# Side chains at the interface of a minibinder and an ankyrin repeat protein

The target is a bacterial ankyrin repeat domain-containing protein.

Target sequence: MNRTLVEDFVIYAHSDLDMTKKLLEREPMLINAMMDWGGGDWETALGGASHMGRKDIVGFLLEKGARIDIFCATMMGQLEAVRSFLTLQPKLIDSRGPHGFNLHFHAQLAGNEADRMVEYLQSIKRIELRPNPFAKPPSS

Starting binder sequence: MERDEFGFTPEELEELRRGREEAKRRVIDEFARALSAYLQEGRDISAEQLEELVEDYRSFVRRFGR

Predicted structure:
């Protein structure tokens, strides 16, 4: 796999659905390719779209066969999926996604489900929340 | 017209590279705008939380641009 092409795909998946589609159409093998940013920071296209809160890009990637992980399930507000992941692998509560963003960080992106998701994760491991500037303010 | 192993011409590869630089800038700009809005909401954040936000911004800049 061309490393430059993987880097392009992962970067585009953060913010540009049209280019994500274009690249994947030309090279389907990119769907689960992982970019090494250095220092142990590994990121797939799905991972980038997830921590940016881009549910439209996440949805497209999942439809095309991206392998869902607990971080994506968390930001999508899929509480039962997250519960199943943590039942199977309890240590995931301590896991760090791309760039060190943890589950509580991703939970803040879950829209209408964000409060429920954060509350659930806090019930398992209570931490001081890392601020997520991409999280929208709660509805007033 | 010369194509690489994935069927891209040199012109297409340059277009992708140029678009990547623009996409990087958009990600950085989105973070900067989100951070500015977050701070202007009058939130009561600790010095540690502010340092985390700044470090996240620096990490994005280091990874995606300048």
């Amino acid at each position: 796999m061309n490393r430059t092409l993987v880097e392009d795909f992962v970067i585009y998946a953060h913010s540009d659905l049209d280019m994500t589609k274009k690249l994947l159409e030309r090279e389907p093998m990119l769907i689960n390719a992982m970019m090494d940013w250095g220092g142990g920071d590994w990121e797939t296209a799905l991972g980038g779209a997830s921590h940016m809160g881009r549910k439209d890009i996440v949805g497209f990637l999942l439809e095309k066969g991206a392998r869902i992980d607990i971080f994506c399930a968390t930001m999508m507000g899929q509480l039962e999926a997250v519960r199943s992941f943590l039942t199977l692998q309890p240590k995931l509560i301590d896991s760090r996604g791309p760039h060190g963003f943890n589950l509580h960080f991703h939970a803040q992106l879950a829209g209408n489900e964000a409060d429920r998701m954060v509350e659930y994760l806090q019930s398992i491991k209570r931490i001081e929340l890392r601020p997520n500037p991409f999280a929208k303010p709660p509805s007033s | 017209m010369e194509r690489d192993e994935f069927g891209f011409t040199p012109e297409e590869l340059e277009e992708l590279r140029r678009g990547r630089e623009e996409a990087k800038r958009r990600v950085i700009d989105e973070f900067a705008r989100a951070l500015s809005a977050y701070l202007q909401e009058g939130r009561d954040i600790s010095a540690e939380q502010l340092e985390e936000l700044v470090e996240d911004y620096r990490s994005f800049v280091r990874r995606f641009g300048r």

All structures and binding outcomes here are computed predictions rather than measurements.

## The binder's first helix and its flanking loops

What does A34W, in the binder's first helix, do to predicted binding?

Result: The candidate is expected to be a weaker binder, and A34 stays. The small alanine rests against P133 and F134 in a target loop, whereas the tryptophan version cannot be placed reliably on the target. The indole may be too bulky for this spot.

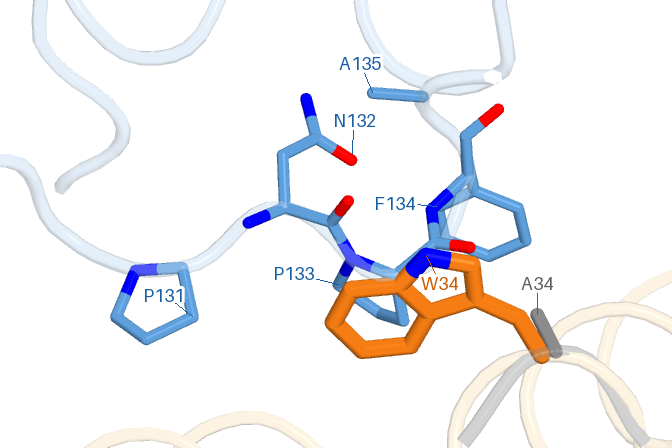
A34W laid onto the earlier design's pose, with the old side chain in gray, the new one in orange and target P131, N132, P133, F134 and A135 in blue. Each close-up shows one of several predicted models, with close polar atoms joined by dashes; only those that persist from model to model count as bonds in the text.

How does the design respond to R43E, a charge reversal in the loop between the binder's helices?

Result: Predicted binding is weaker, so R43 is kept. The arginine only grazes target P137, yet with glutamate the complex has no dependable arrangement. So slight a contact does not explain the loss.

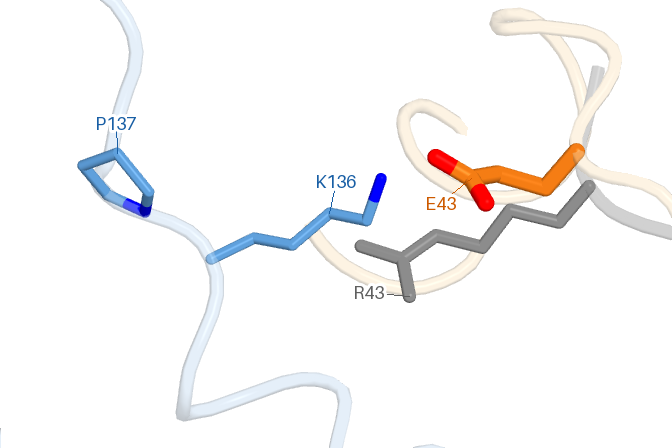
R43E beside target K136 and P137.

What follows from F6N, in the binder's N-terminal loop?

Result: Predicted binding is about the same, and the replacement is not adopted. Phenylalanine lies against target N2 and E27, while asparagine forms a hydrogen bond to E27. Both partners are polar, so a hydrogen bond may be a fair exchange for the ring's packing.

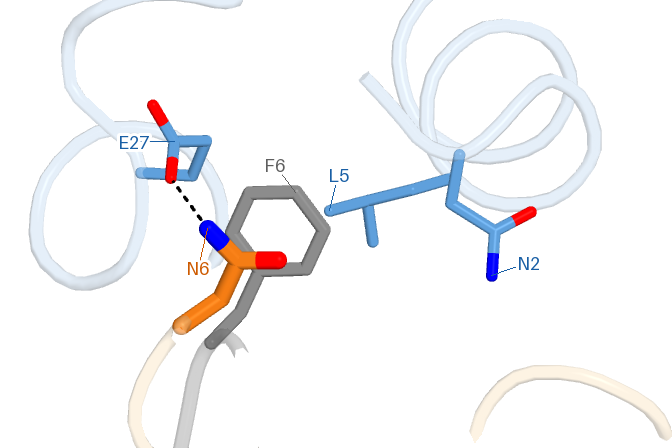
F6N with target N2, L5 and E27.

Does G19L, which adds a side chain to the binder's first helix, change the prediction?

Result: The candidate performs much like the starting design in silico, and G19 stays. Leucine, like glycine, merely brushes target Y12, so its hydrophobic surface appears to go unused. Elsewhere, binder V27 loses contact with target M52, and binder E48 is no longer near the like charge of target E128.

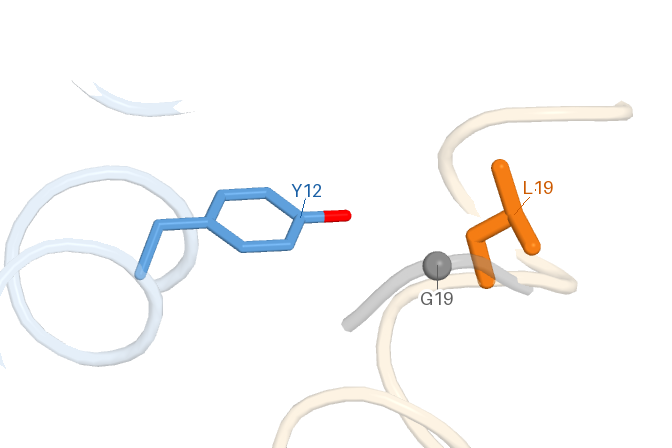
G19L next to target Y12.

What happens when A34N puts a small amide in the binder's first helix?

Result: The replacement is predicted to strengthen binding, and this becomes the best design so far. Alanine touches target P133 and F134. Asparagine gives up F134 but stays against P133 and forms a hydrogen bond to its backbone. Loops often leave backbone carbonyls exposed, and a short donor that reaches one plausibly explains the gain.

Other contacts shift too. Binder R20 meets target Y12 and binder E30 meets target F134. Binder R26 loses its salt bridge to target D16, and binder V27 and Y38 part from target H14 and P133, respectively.

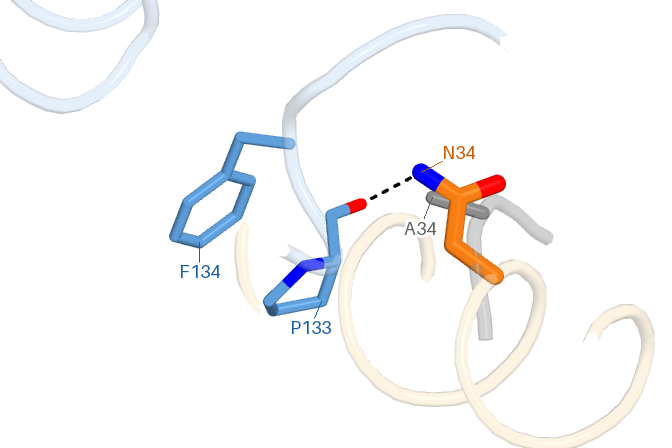
A34N with target P133 and F134.

## Around the target loop from R130 to F134

How does D56A, in the binder's second helix, compare with the best design so far?

Result: Predicted binding is far weaker, and D56 is retained. The aspartate forms a salt bridge with target R130. Alanine has no charge to offer, and the candidate finds no convincing position on the target, which suggests that the ion pair helps anchor the second helix.

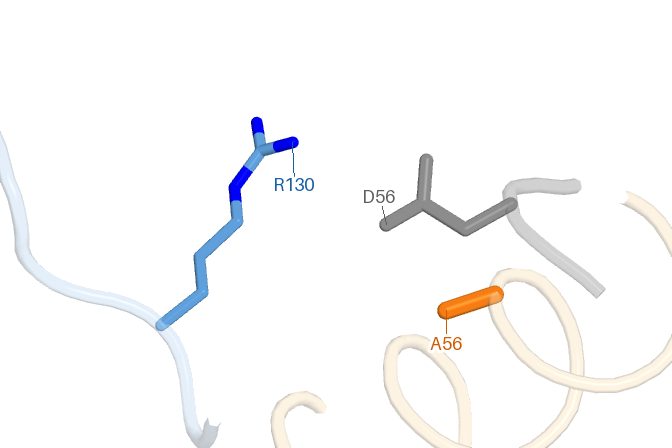
D56A opposite target R130.

What is the effect of N34R, a longer, charged side chain in the binder's first helix?

Result: This candidate underperforms by a wide margin in silico, so N34 stays. Asparagine's hydrogen bond to the backbone of target P133 gives way to one from arginine to the backbone of F134, with packing against both residues. Binder R20 leaves target Y12 and binder E30 leaves target F134, although other contacts appear, including the salt bridge from binder R26 to target D16.

The contacts alone do not account for so large a drop. One possibility is that the long side chain alters how the helix sits against the loop.

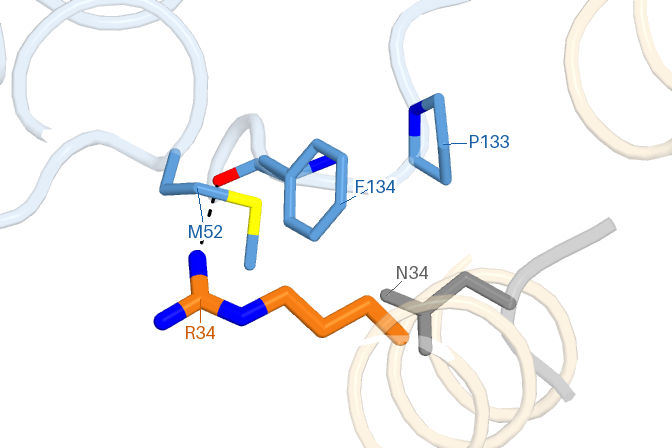
N34R among target M52, P133 and F134.

What does F31W, which enlarges an aromatic ring in the binder's first helix, do?

Result: It is expected to help, and it is carried forward with A34N. Phenylalanine lies against target P133 and F134. Tryptophan keeps both and also reaches target F101. Proline and phenylalanine rings are good partners for a flat aromatic face, and the broader indole probably spans this hydrophobic patch more fully.

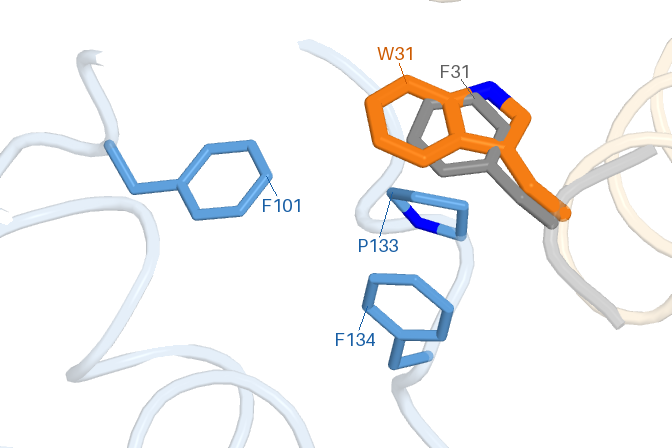
F31W with target F101, P133 and F134.

How does the binder fare with F8V in its N-terminal loop, Y38M in its first helix and D56E in its second?

Result: The combination is expected to be a much weaker binder, and none of it is kept. F8 lies against target L5 and R26, while the smaller valine hardly reaches R26. M38 keeps tyrosine's contact with target P131 and adds P133, and E56 preserves the salt bridge to target R130. Elsewhere, binder V27 and F60 both lose target F134.

Thinner packing at position 8 or around F134 could be responsible, as could the longer acid at position 56. With the replacements made together, none can be singled out.

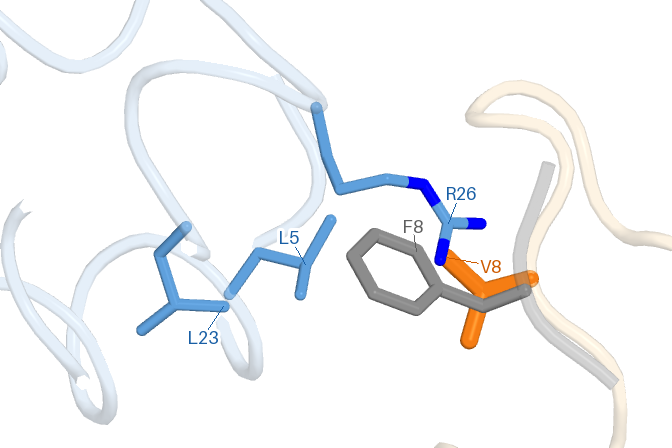
F8V near target L5, L23 and R26.

What does the prediction say about N34K, in the binder's first helix?

Result: Lysine is predicted to weaken binding, and N34 again remains. It lies along target P133 and F134 without asparagine's hydrogen bond to the P133 backbone. Binder V27 and F60 lose target F134, while new contacts, such as binder E30 with target M52, apparently fail to compensate. Taken with the tryptophan and arginine candidates, this suggests that position 34 suits a compact side chain, preferably one that can bond to the loop backbone.

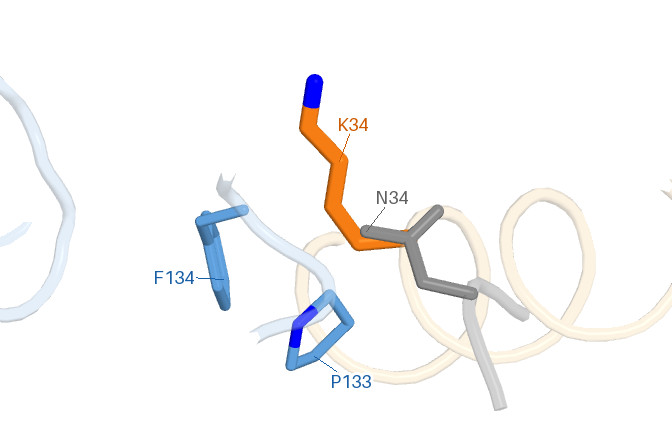
N34K alongside target P133 and F134.

## The binder's nonpolar face

What comes of F64W, near the end of the binder's second helix?

Result: Predicted binding is much weaker, so F64 stays. Phenylalanine sits against target I11, H14 and H99. Tryptophan keeps I11 and H14 but trades H99 for target W37. Binder F60, a helical turn away, loses target F101 and F134, though binder Q49 gains a hydrogen bond to the backbone of target L129. The larger ring may nudge the second helix and spoil its neighbor's aromatic packing.

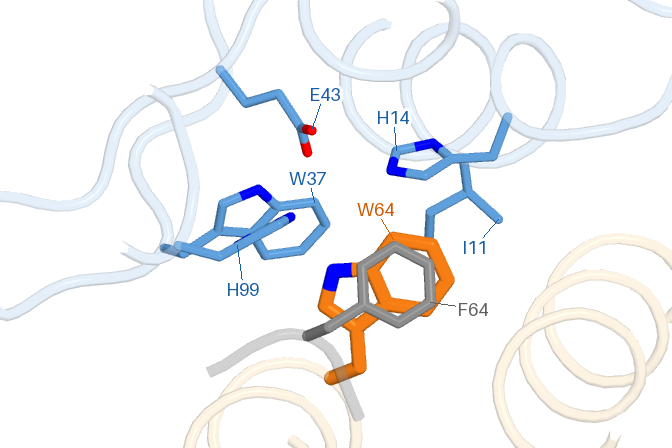
F64W surrounded by target I11, H14, W37, E43 and H99.

What is the joint effect of F8I in the binder's N-terminal loop and A23V and E30R in its first helix?

Result: The candidate outperforms the best design so far in silico, and all three replacements are carried forward. I8 keeps phenylalanine's contacts with target L5 and R26. V23 retains alanine's contact with target Y12 and adds I11. R30 lies against target F134, as glutamate does, and also donates a hydrogen bond to its backbone.

Elsewhere, binder L16 gains target D8 and Y12, binder R17 bonds to the backbone of target T4, and binder K24 loses its salt bridge with target E7. Fuller hydrophobic packing and the added bond to the loop are both plausible contributors, but no replacement can be credited alone.

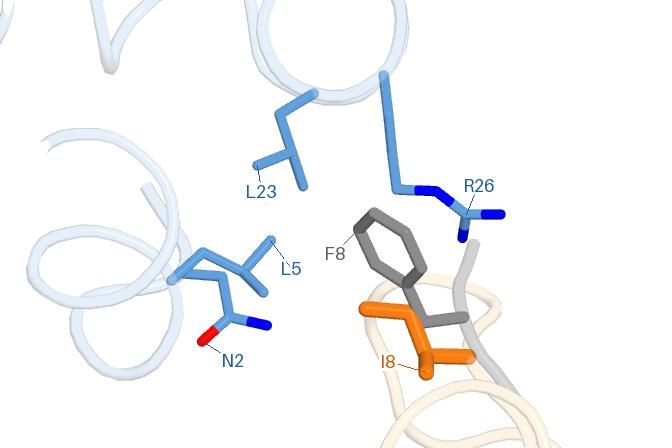
F8I with target N2, L5, L23 and R26.

How does W31K, in the binder's first helix, affect the design?

Result: It is expected to hurt badly, and W31 is kept. Tryptophan covers target F101, P133 and F134, while the lysine candidate yields no trustworthy model of the complex. A flexible, charged chain is probably a poor match for these nonpolar rings. That reading also fits the predicted advantage of tryptophan over phenylalanine here.

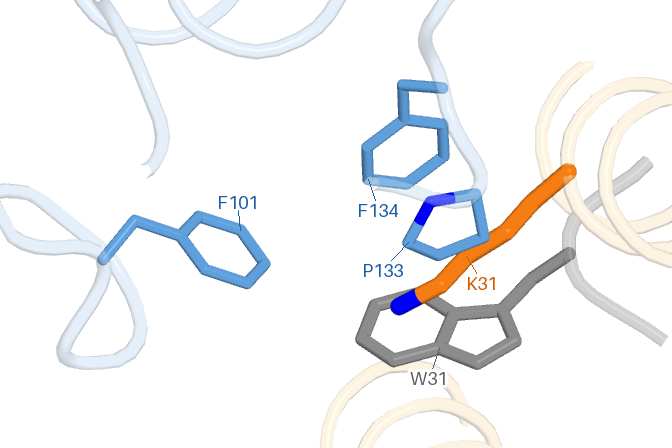
W31K facing target F101, P133 and F134.

## Along the target's N-terminal helices

What changes with R17Y, in the binder's first helix?

Result: Binding is predicted to be essentially unchanged, and R17 stays. Arginine forms a salt bridge with target D8 and a hydrogen bond to the backbone of target T4. Tyrosine makes no lasting contact, and binder L16 also loses its packing against target D8 and Y12. These interactions seem to contribute little overall, perhaps because an ion pair exposed to water gains little by forming.

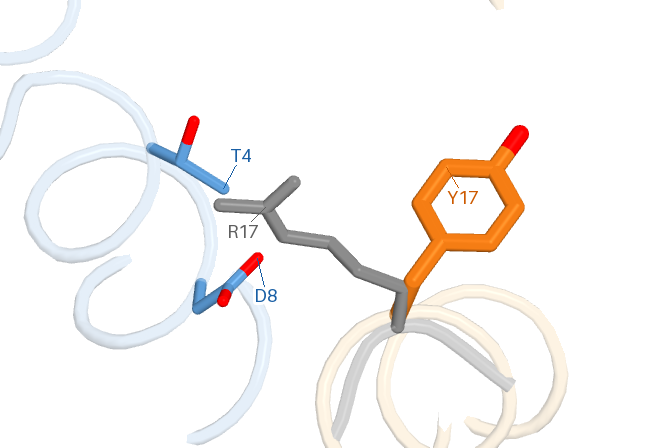
R17Y near target T4 and D8.

What does L16D do at the neighboring position of the binder's helix?

Result: The candidate is expected to be a far weaker binder and is set aside. Leucine nestles against target D8, Y12 and L23, with its backbone hydrogen-bonded to Y12. With aspartate, no reliable binding arrangement emerges. The likely difficulty is a negative charge in a partly hydrophobic site, close to the like charge of target D8.

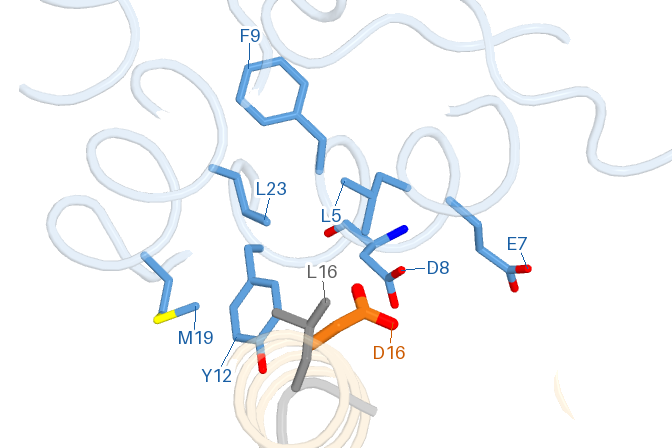
L16D laid onto the earlier design's pose, with target L5, E7, D8, F9, Y12, M19 and L23.

And what does L16Y do at the same binder position?

Result: Predicted binding holds roughly level, so L16 remains. Tyrosine keeps the contact with target L23 and the bond from its own backbone to target Y12. It exchanges packing on target D8 and Y12 for L5 and M19, and adds a hydrogen bond to target R26. The site appears to accept another large, mostly nonpolar side chain, with no net benefit from the extra bond.

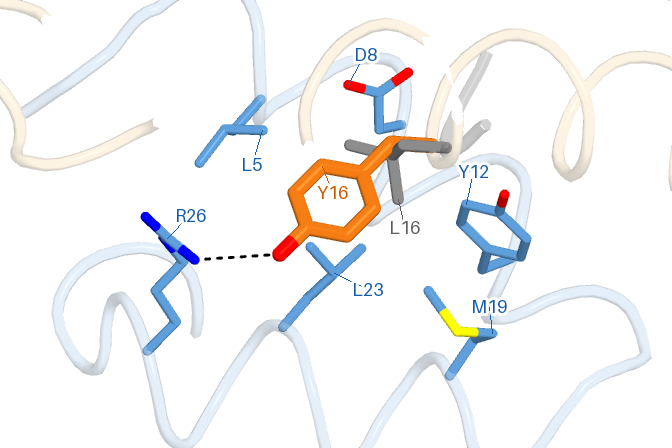
L16Y among target L5, D8, Y12, M19, L23 and R26.

How do L16Q and R20M in the binder's first helix, together with R66A at its C-terminus, turn out?

Result: Together they are predicted to weaken binding greatly, and none is adopted. The candidate has no well-defined placement, so only the earlier contacts offer clues. Glutamine puts a polar group where leucine meets target D8, Y12 and L23. R20 lies across target E7, D8, I11 and Y12 and forms salt bridges with the acids, which methionine cannot do. R66 has no consistent partner. Positions 16 and 20 are therefore the likelier causes, although their effects cannot be separated.

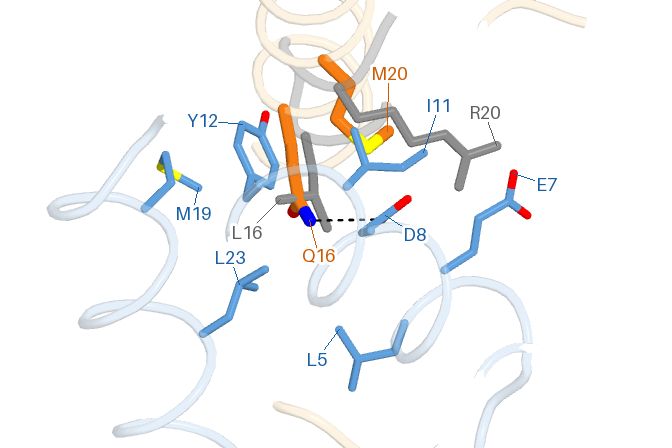
R20M and L16Q with target L5, E7, D8, I11, Y12, M19 and L23.

What happens when F64Y adds a hydroxyl to a ring in the binder's second helix?

Result: The candidate underperforms severely in silico, and F64 is kept. In the best design so far, phenylalanine contacts target I11, H14, W37 and H99. Tyrosine forms hydrogen bonds to the histidines but keeps its packing only with W37. Binder Q49 loses its bond to target E128, while binder R30 and Y38 pick up contacts elsewhere.

The new hydrogen bonds may not repay the lost packing and the cost of removing water from the hydroxyl. Along with F64W, this points to a site closely fitted to a plain phenyl ring.

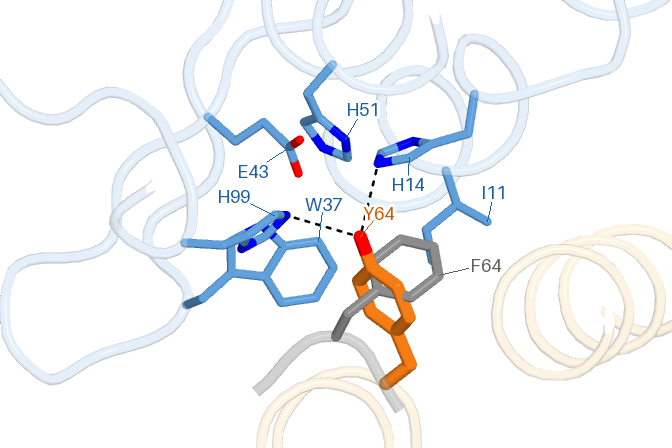
F64Y amid target I11, H14, W37, E43, H51 and H99.

## The whole interface

The best design overall carries F8I, A23V, E30R, F31W and A34N. It is expected to be a much stronger binder than the starting design, and its interface is predicted with confidence.

Final binder sequence: MERDEFGITPEELEELRRGREEVKRRVIDRWARNLSAYLQEGRDISAEQLEELVEDYRSFVRRFGR

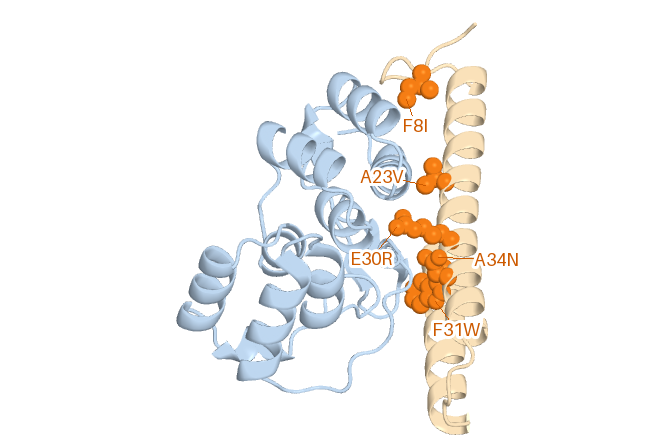
The whole final complex, with the target in pale blue, the binder in pale orange and the side chains that differ from the start as orange spheres.

Against target F101, P133 and F134, the predictions favor a broad aromatic side chain at binder position 31, with tryptophan the best of those tried. Beside it, position 34 favors a short hydrogen-bond donor, asparagine, for the P133 backbone. On the second helix, they favor aspartate at 56 to pair with target R130, and phenylalanine at 64 to sit among target I11, H14, W37 and H99.

Along the target's N-terminal helices, the predictions favor leucine or tyrosine at binder position 16. Keeping R20 opposite target E7 and D8 looks prudent, and I8, V23 and R30 are favored as a set, but that evidence comes only from combined replacements. Binder positions 6, 17 and 19 tolerate the replacements tried without benefiting.

The predictions argue against long or bulky side chains at binder position 34, lysine at 31, aspartate at 16, loss of the acid at 56, tryptophan or tyrosine at 64 and, for unclear reasons, glutamate at 43. They favor an added hydrogen bond only where the side chain that makes it also appears to fit its site.